Researcher: The target is a type II toxin-antitoxin system RelE/ParE family toxin from Brevundimonas sp.

Target sequence: MNRAVVYTLAAERDLLAIYRFIARDKPDAALAYVTDIREKLESLAEFPMMGRAVGKARLWPVQPNALAKYRVLQREVEIIRIVYAGQGL

Starting nanobody, numbered sequentially: QVQLVESGGGLVQAGGSLRLSCAASGYTFSDYSMGWFRQAPGKEREGVAAMRPKGTIILYADSVKGRFTISRDKGKNTVYLQMDSLKPEDTATYYCAAFDTSGKYDSDPHWGQGTQVTVSS

The predicted pose of the binder on its target:
């Protein structure tokens, strides 16, 4: 059964920052990049155990240079942060 | 006691193929989600591919998408990982895992002992 994917305010801000960083030069690529991240996280919610456990959170690569930090709750997969290596995070 | 046994690893040249098998014993895994994970020396274990019991919902890590295929037989006690277009970075110990489908993902999964895959350039 699918869990709902929910984003913290910090994760939404992370996505916006990634979008803005890429969109400075390539706005269509920026939209595609962020859309792909969101789609991959929907798929991950079908298999929330696939991410590497770190304490109470898990880590899953969503792009070659982006990593999602999330936790598994009873009815939700909560996206805590999205770390983008292109910004030096 | 649930036991998972991986097989099919070996040495292969880049561009080659291998098929890994994971046989389950001690219990029927028809209701378990099954996954493949890998761990290279000095690196953390990473998820590679997973599938729900019915096999219609599948997840791949981006690093293997389009090259690896997870499947299971009709008996559902054996899961496979077909690995094509192998690269040196695919070199790792590959582990099979079984996850209870009841939704309790904070429990330890059942792990196999691993099979080595080495891809030479």
């Amino acid at each position: 059964m699918n869990r709902a994917v929910v984003y913290t305010l910090a994760a939404e801000r992370d996505l916006l920052a990634i979008y803005r960083f890429i969109a400075r030069d390539k706005p269509d690529a920026a939209l595609a990049y962020v859309t792909d991240i969101r789609e991959k996280l929907e798929s991950l919610a079908e298999f929330p155990m696939m991410g590497r456990a770190v304490g109470k959170a898990r880590l899953w690569p969503v792009q070659p240079n982006a990593l999602a930090k999330y936790r598994v709750l009873q009815r939700e997969v909560e996206i805590i942060r999205i770390v983008y290596a292109g910004q030096g995070l | 006691q649930v036991q998972l046994v991986e097989s099919g690893g070996g040495l292969v040249q880049a561009g080659g193929s291998l098929r890994l098998s994971c046989a389950a014993s001690g219990y029927t895994f028809s209701d378990y989600s099954m996954g493949w994970f890998r761990q290279a020396p000095g690196k953390e274990r990473e998820g590679v591919a997973a599938m729900r019991p019915k096999g219609t919902i599948i997840l791949y890590a981006d690093s293997v998408k389009g090259r690896f295929t997870i499947s299971r037989d009709k008996g559902k006690n054996t899961v496979y990982l077909q690995m094509d277009s192998l690269k040196p970075e695919d070199t790792a110990t590959y582990y099979c895992a079984a996850f209870d489908t009841s939704g309790k993902y904070d429990s330890d999964p059942h792990w196999g002992q691993g099979t080595q895959v080495t891809v030479s350039s």

Modeller: All structures and outcomes here are computed predictions, with no experimental check.

Researcher: The first round is S33K in the binder's CDR1, where serine has no steady target contact. What happens?

Modeller: The calculation favors it, so it becomes the running best. K33 hydrogen-bonds to the backbone of target E46, probably thanks to lysine's longer reach. The pose shifts, and binder I57 loses its packing on target E46 and F47.

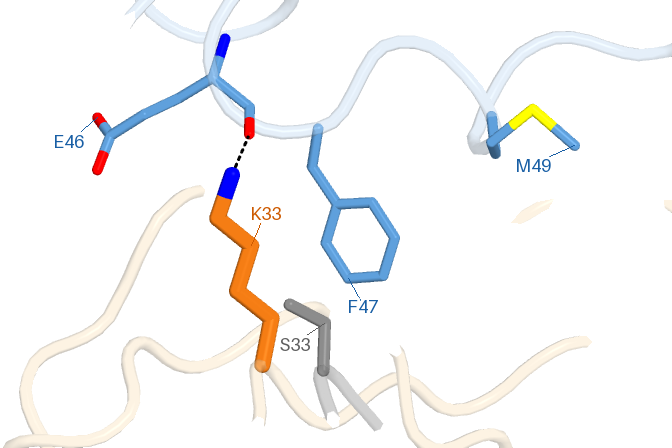
S33K near target E46, F47 and M49, with the old side chain gray, the new one orange and target residues blue. Dashes in these pictures mark polar contacts in a single prediction; the description keeps to bonds found in a majority of the models.

Researcher: What about I57S, replacing that CDR2 isoleucine?

Modeller: It is favored and joins K33 in the running best. S57 hydrogen-bonds to target E46, while binder R52 and L59 gain packing on target F47. A small hydroxyl likely suits the neighboring carboxylate better than a hydrocarbon does.

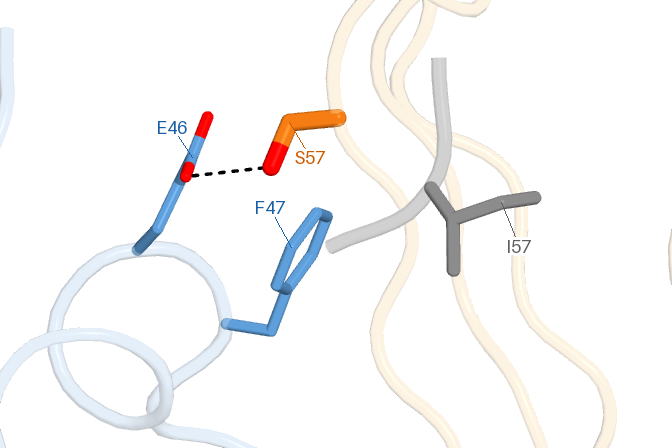
I57S with target E46 and F47.

Researcher: Binder K33 bonds to target E46's backbone and rests against F47. How does K33E fare?

Modeller: It is disfavored. E33 only grazes those residues. Glutamate cannot donate lysine's hydrogen bond and may be repelled by E46.

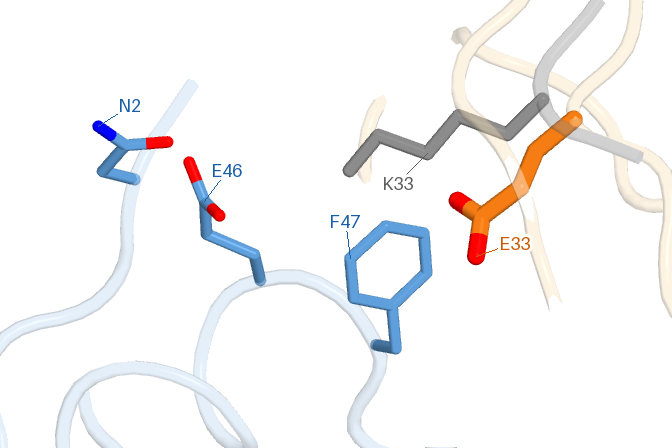
K33E with target N2, E46 and F47.

Researcher: Next is K54S+S57I+F99W. Binder K54 has no steady contact, S57 bonds to target E46, and F99 in CDR3 lies against target M49.

Modeller: The calculation disfavors the set. S54 stays out of contact, I57 trades the hydrogen bond for packing on target F47, and W99 hardly reaches M49. Binder K33 gains a salt bridge to E46, apparently too little to compensate. The lost bond may matter, but the substitutions are not separated.

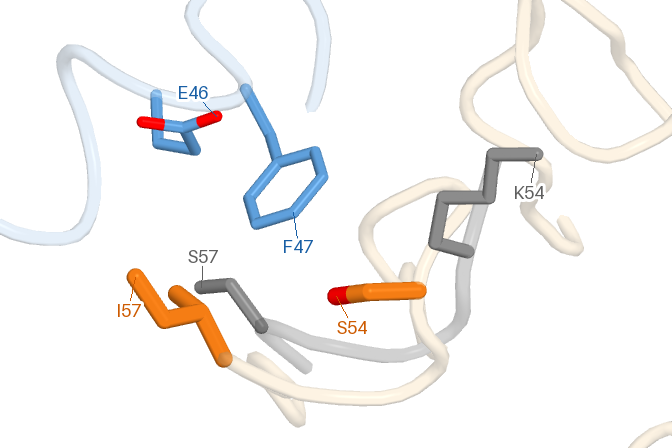
S57I and K54S with target E46 and F47.

Researcher: And L59R? This CDR2 leucine nestles against target S43, L44, F47, M50 and W60.

Modeller: That is strongly disfavored, and no reliable pose emerges. The patch is mostly hydrophobic, so burying a long, charged side chain there is probably costly.

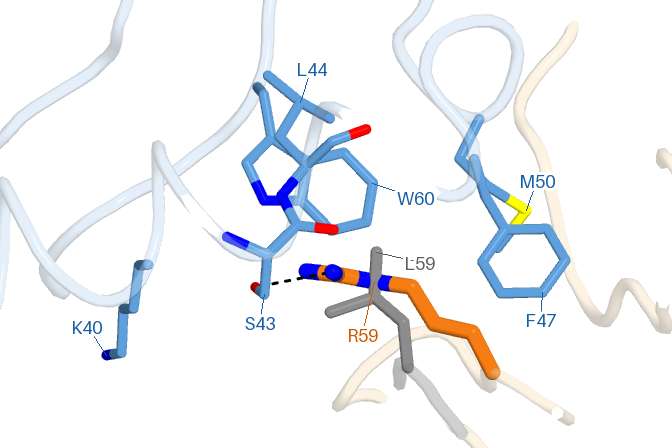
L59R with target K40, S43, L44, F47, M50 and W60.

Researcher: Does S102K matter, at a CDR3 serine without steady target contact?

Modeller: The calculation is indifferent, and S102 stays. The lysine finds no partner either, which may explain the tolerance.

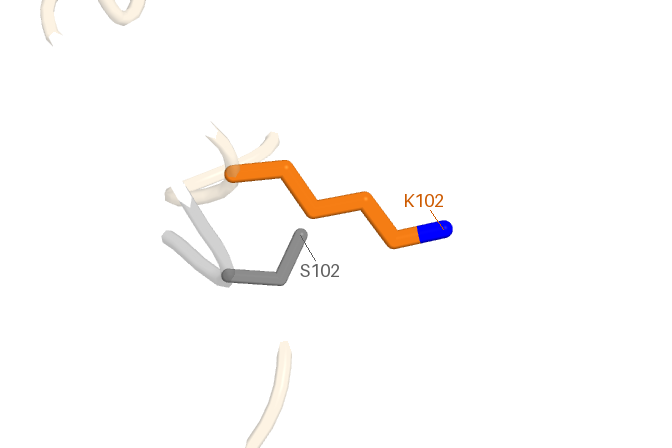
S102K, with no target residue near enough to draw.

Researcher: Now F99G+Y105K+D106E, all in CDR3. F99 touches target M49, Y105 lies against M1, R3, Q74 and R75, and D106 brushes R3 and E46.

Modeller: Together they are disfavored. None of the replacements holds a steady contact. Lost aromatic packing could contribute, though no single position can be blamed.

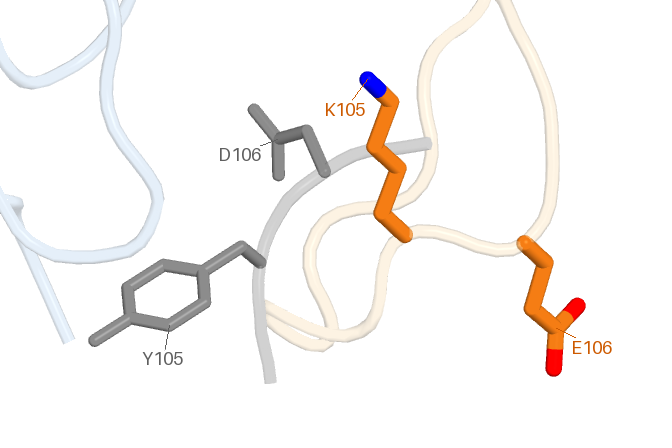
Y105K and D106E, with the old binder laid onto the new pose and no target residue within drawing range.

Researcher: What of M51W+L59W+Y105Q? In the binder, M51 of CDR2 grazes target F47, L59 fills the hydrophobic patch, and Y105 meets the target around R3 and Q74.

Modeller: The calculation heavily disfavors this and cannot place the binder with confidence. Tryptophan may be too bulky at 51 or 59, but that is only an inference.

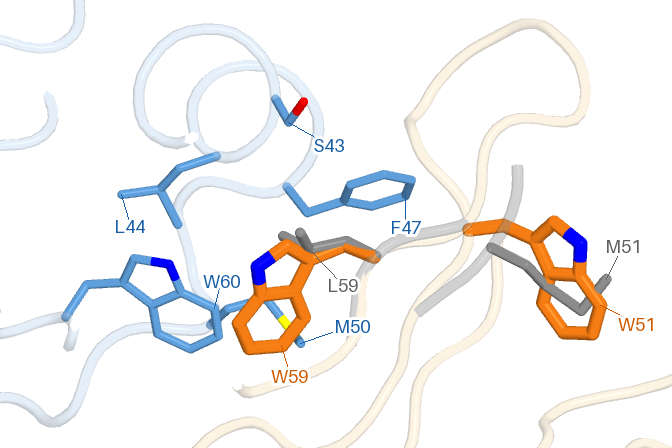
L59W and M51W laid onto the earlier pose, with target S43, L44, F47, M50 and W60.

Researcher: And M51F+L59F+Y105W, replacing the same residues and their contacts?

Modeller: Again strongly disfavored, with an uncertain pose. Every substitution at binder L59 so far shares this result, suggesting that shape matters as well as hydrophobicity, although both aromatics come with other changes.

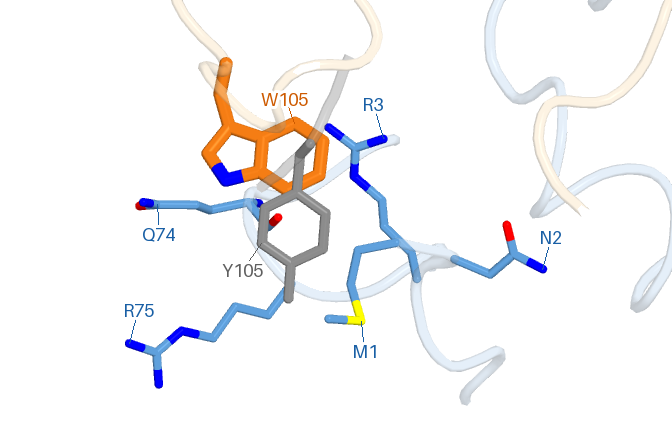
Y105W laid onto the earlier pose, with target M1, N2, R3, Q74 and R75.

Researcher: Take K33A+A50D+F99L. Binder K33 contacts target E46 and F47, A50 in CDR2 sits against F47 and M50, and F99 against M49.

Modeller: The set is disfavored by a wide margin, leaving no dependable pose. Alanine cannot make lysine's hydrogen bond, and aspartate would press a charge against nonpolar residues. Either could contribute, as could losing the ring at 99.

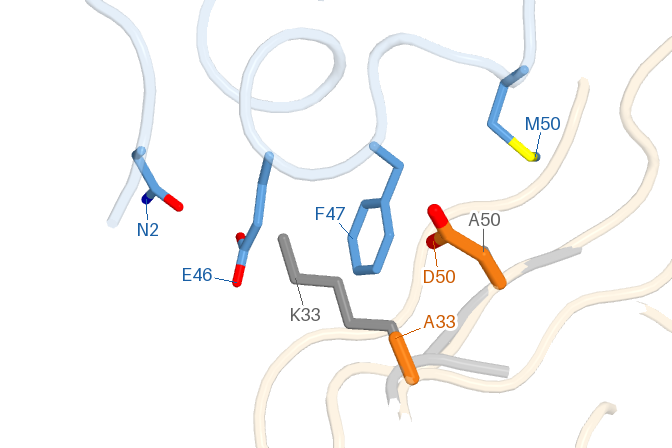
K33A and A50D laid onto the earlier pose, with target N2, E46, F47 and M50.

Researcher: How about S57V alone, at the serine bonded to target E46?

Modeller: The calculation disfavors it. Valine makes no steady contact, and the packing around target F47 rearranges. With both valine and isoleucine behind serine, the hydroxyl is the likely advantage.

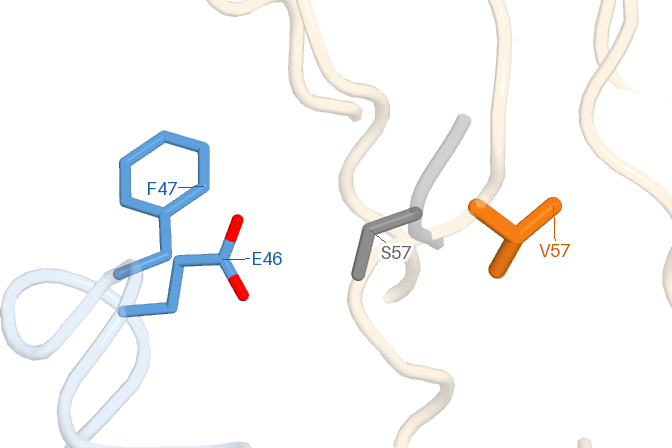
S57V with target E46 and F47.

Researcher: Then S30N, at a CDR1 position with no steady contact?

Modeller: It is neither favored nor disfavored, so S30 remains. Asparagine also stays clear of the target.

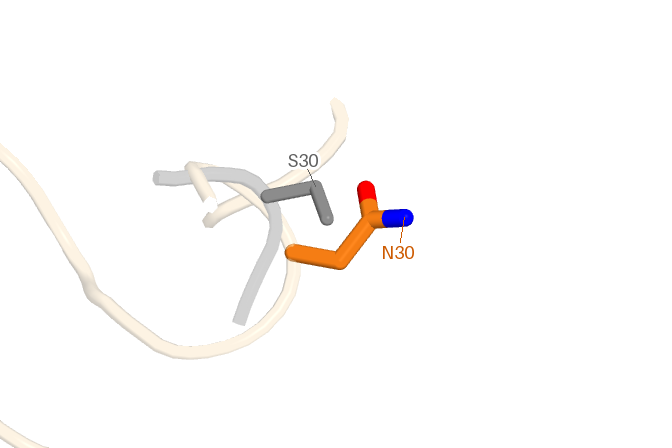
S30N, with no target residue close enough to show.

Researcher: Binder D106 only brushes target R3 and E46. What does D106H do?

Modeller: It is sharply disfavored, and the pose becomes unreliable. Such faint contacts do not explain that. Aspartate may support the CDR3 conformation or offer a useful charge near R3.

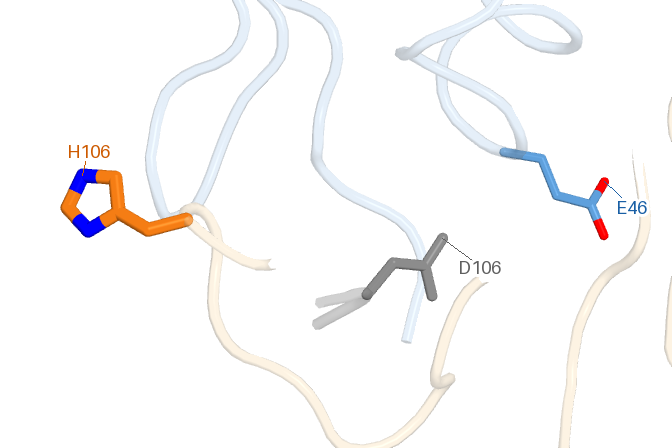
D106H laid onto the earlier pose, with target E46.

Researcher: And Y105E, replacing the tyrosine against target M1, R3, Q74 and R75?

Modeller: The calculation rates it about level, and Y105 is kept. E105 has no steady contact, so the tyrosine's packing seems dispensable.

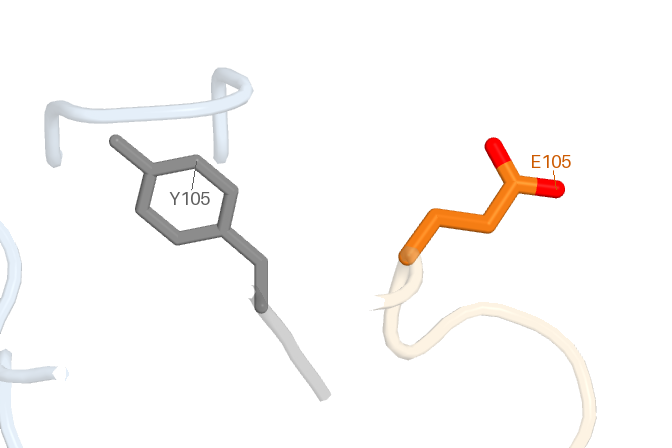
Y105E, with the old binder laid onto the new pose and no target residue near enough to draw.

Researcher: Next comes R52N+G55T+G103P. Binder R52 in CDR2 touches target F47 and forms a salt bridge with E46. G55 in CDR2 and G103 in CDR3 lack steady contacts.

Modeller: This is favored, and all three enter the running best. N52 and T55 hydrogen-bond to target E46, with N52 still against F47. P103 packs against target R3 and bonds to it through the backbone, while binder Y105 loses its contacts. Short polar groups may fit E46 well, and proline may stiffen the loop, but the credit cannot be divided.

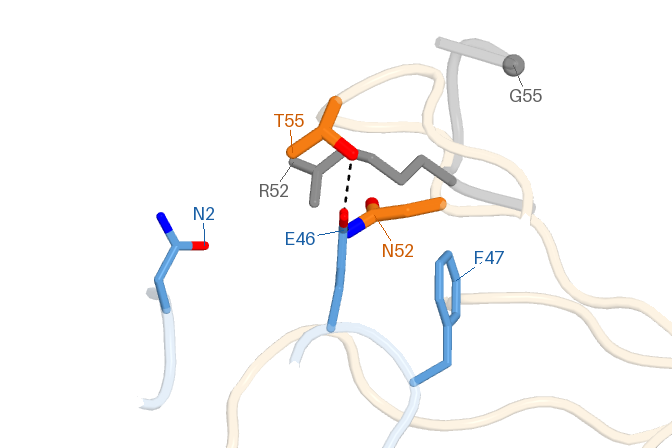
R52N and G55T with target N2, E46 and F47.

Researcher: From there, what about S102K+K104L+Y105F? None of these CDR3 residues now touches the target steadily.

Modeller: The combination is disfavored. Only L104 even grazes the target, at Q74. Binder N52 and T55 lose packing on E46, and P103 on R3, hinting at an indirect disturbance.

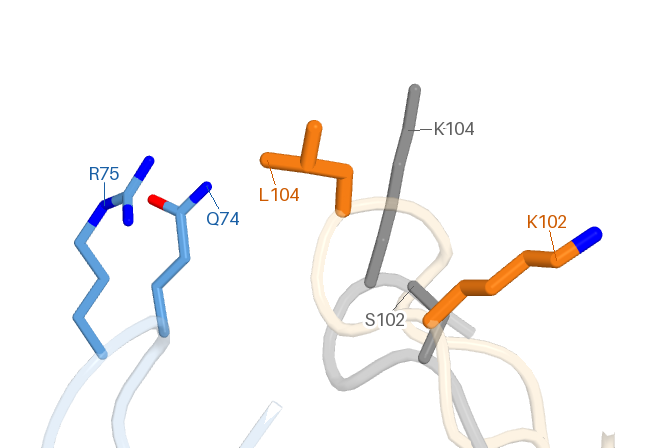
K104L and S102K with target Q74 and R75.

Researcher: And Y105F by itself, at that out-of-contact tyrosine?

Modeller: The calculation disfavors it too. F105 has no steady contact, yet the same packing disappears. The hydroxyl may help position the loop in this design; direct contacts offer no explanation.

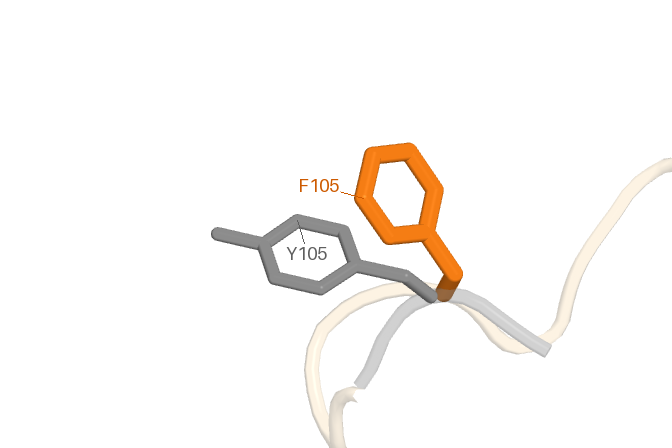
Y105F, with no target residue within drawing range.

Researcher: What about K104L alone, where lysine has no steady partner?

Modeller: It comes out disfavored. L104 skims target R3 and Q74, while binder P103 loses its hold on R3 and T55 its packing on E46. Leucine perhaps shifts the loop.

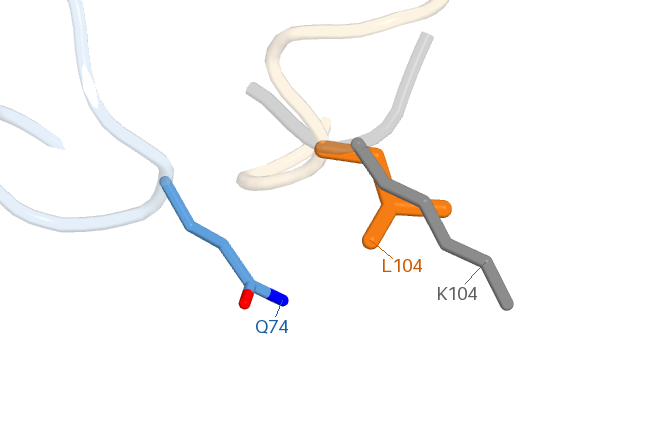
K104L with target Q74.

Researcher: Binder T55 packs against target E46 and hydrogen-bonds to it. How does T55S compare?

Modeller: The calculation has no real preference, so T55 stays. S55 makes no steady contact, and binder N52 also lets go of E46. Those contacts may therefore matter less than they appear to.

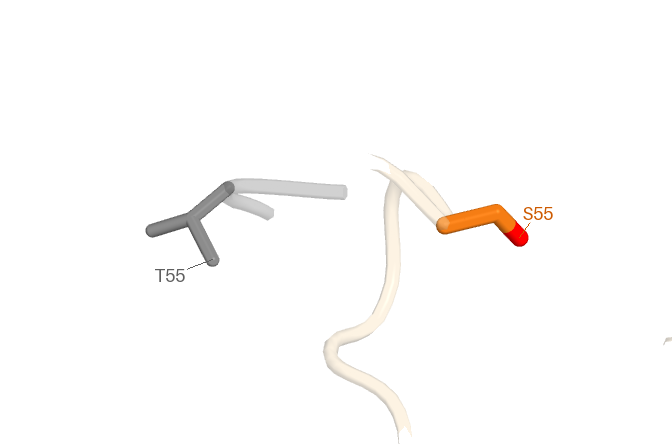
T55S, with the old binder laid onto the new pose and no target residue close enough to show.

Researcher: Which design is best overall?

Modeller: The one carrying S33K+R52N+G55T+I57S+G103P. It is strongly favored over the start, and its predicted interface is confident.

Final sequence: QVQLVESGGGLVQAGGSLRLSCAASGYTFSDYKMGWFRQAPGKEREGVAAMNPKTTSILYADSVKGRFTISRDKGKNTVYLQMDSLKPEDTATYYCAAFDTSPKYDSDPHWGQGTQVTVSS

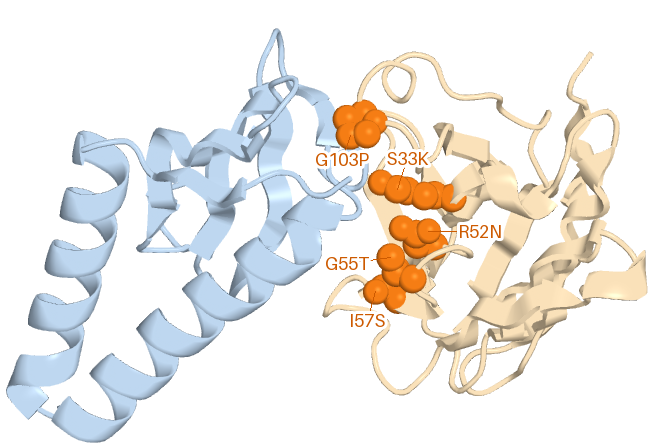
The final complex, with the target pale blue, the binder pale orange and side chains differing from the start as orange spheres.

Researcher: What does this target want from a binder?

Modeller: The predictions favor nonpolar cover for target L44, F47, M49, M50 and W60, supplied by binder L59, A50, F37 and F99. Leucine at 59 has the clearest support.

Around target E46, they favor hydrogen-bond donors: binder K33 for its backbone and a small hydroxyl at 57. N52 and T55 also bond to E46, though serine does about as well at 55. At the edges, binder P103 meets target R3, and salt bridges join binder D106 to R3 and binder D62 to target K40.

They argue against arginine and possibly aromatics at binder position 59, glutamate at 33, branched hydrocarbons at 57 and histidine at 106. In the final design, they also favor keeping K104 and Y105, even though neither steadily touches the target.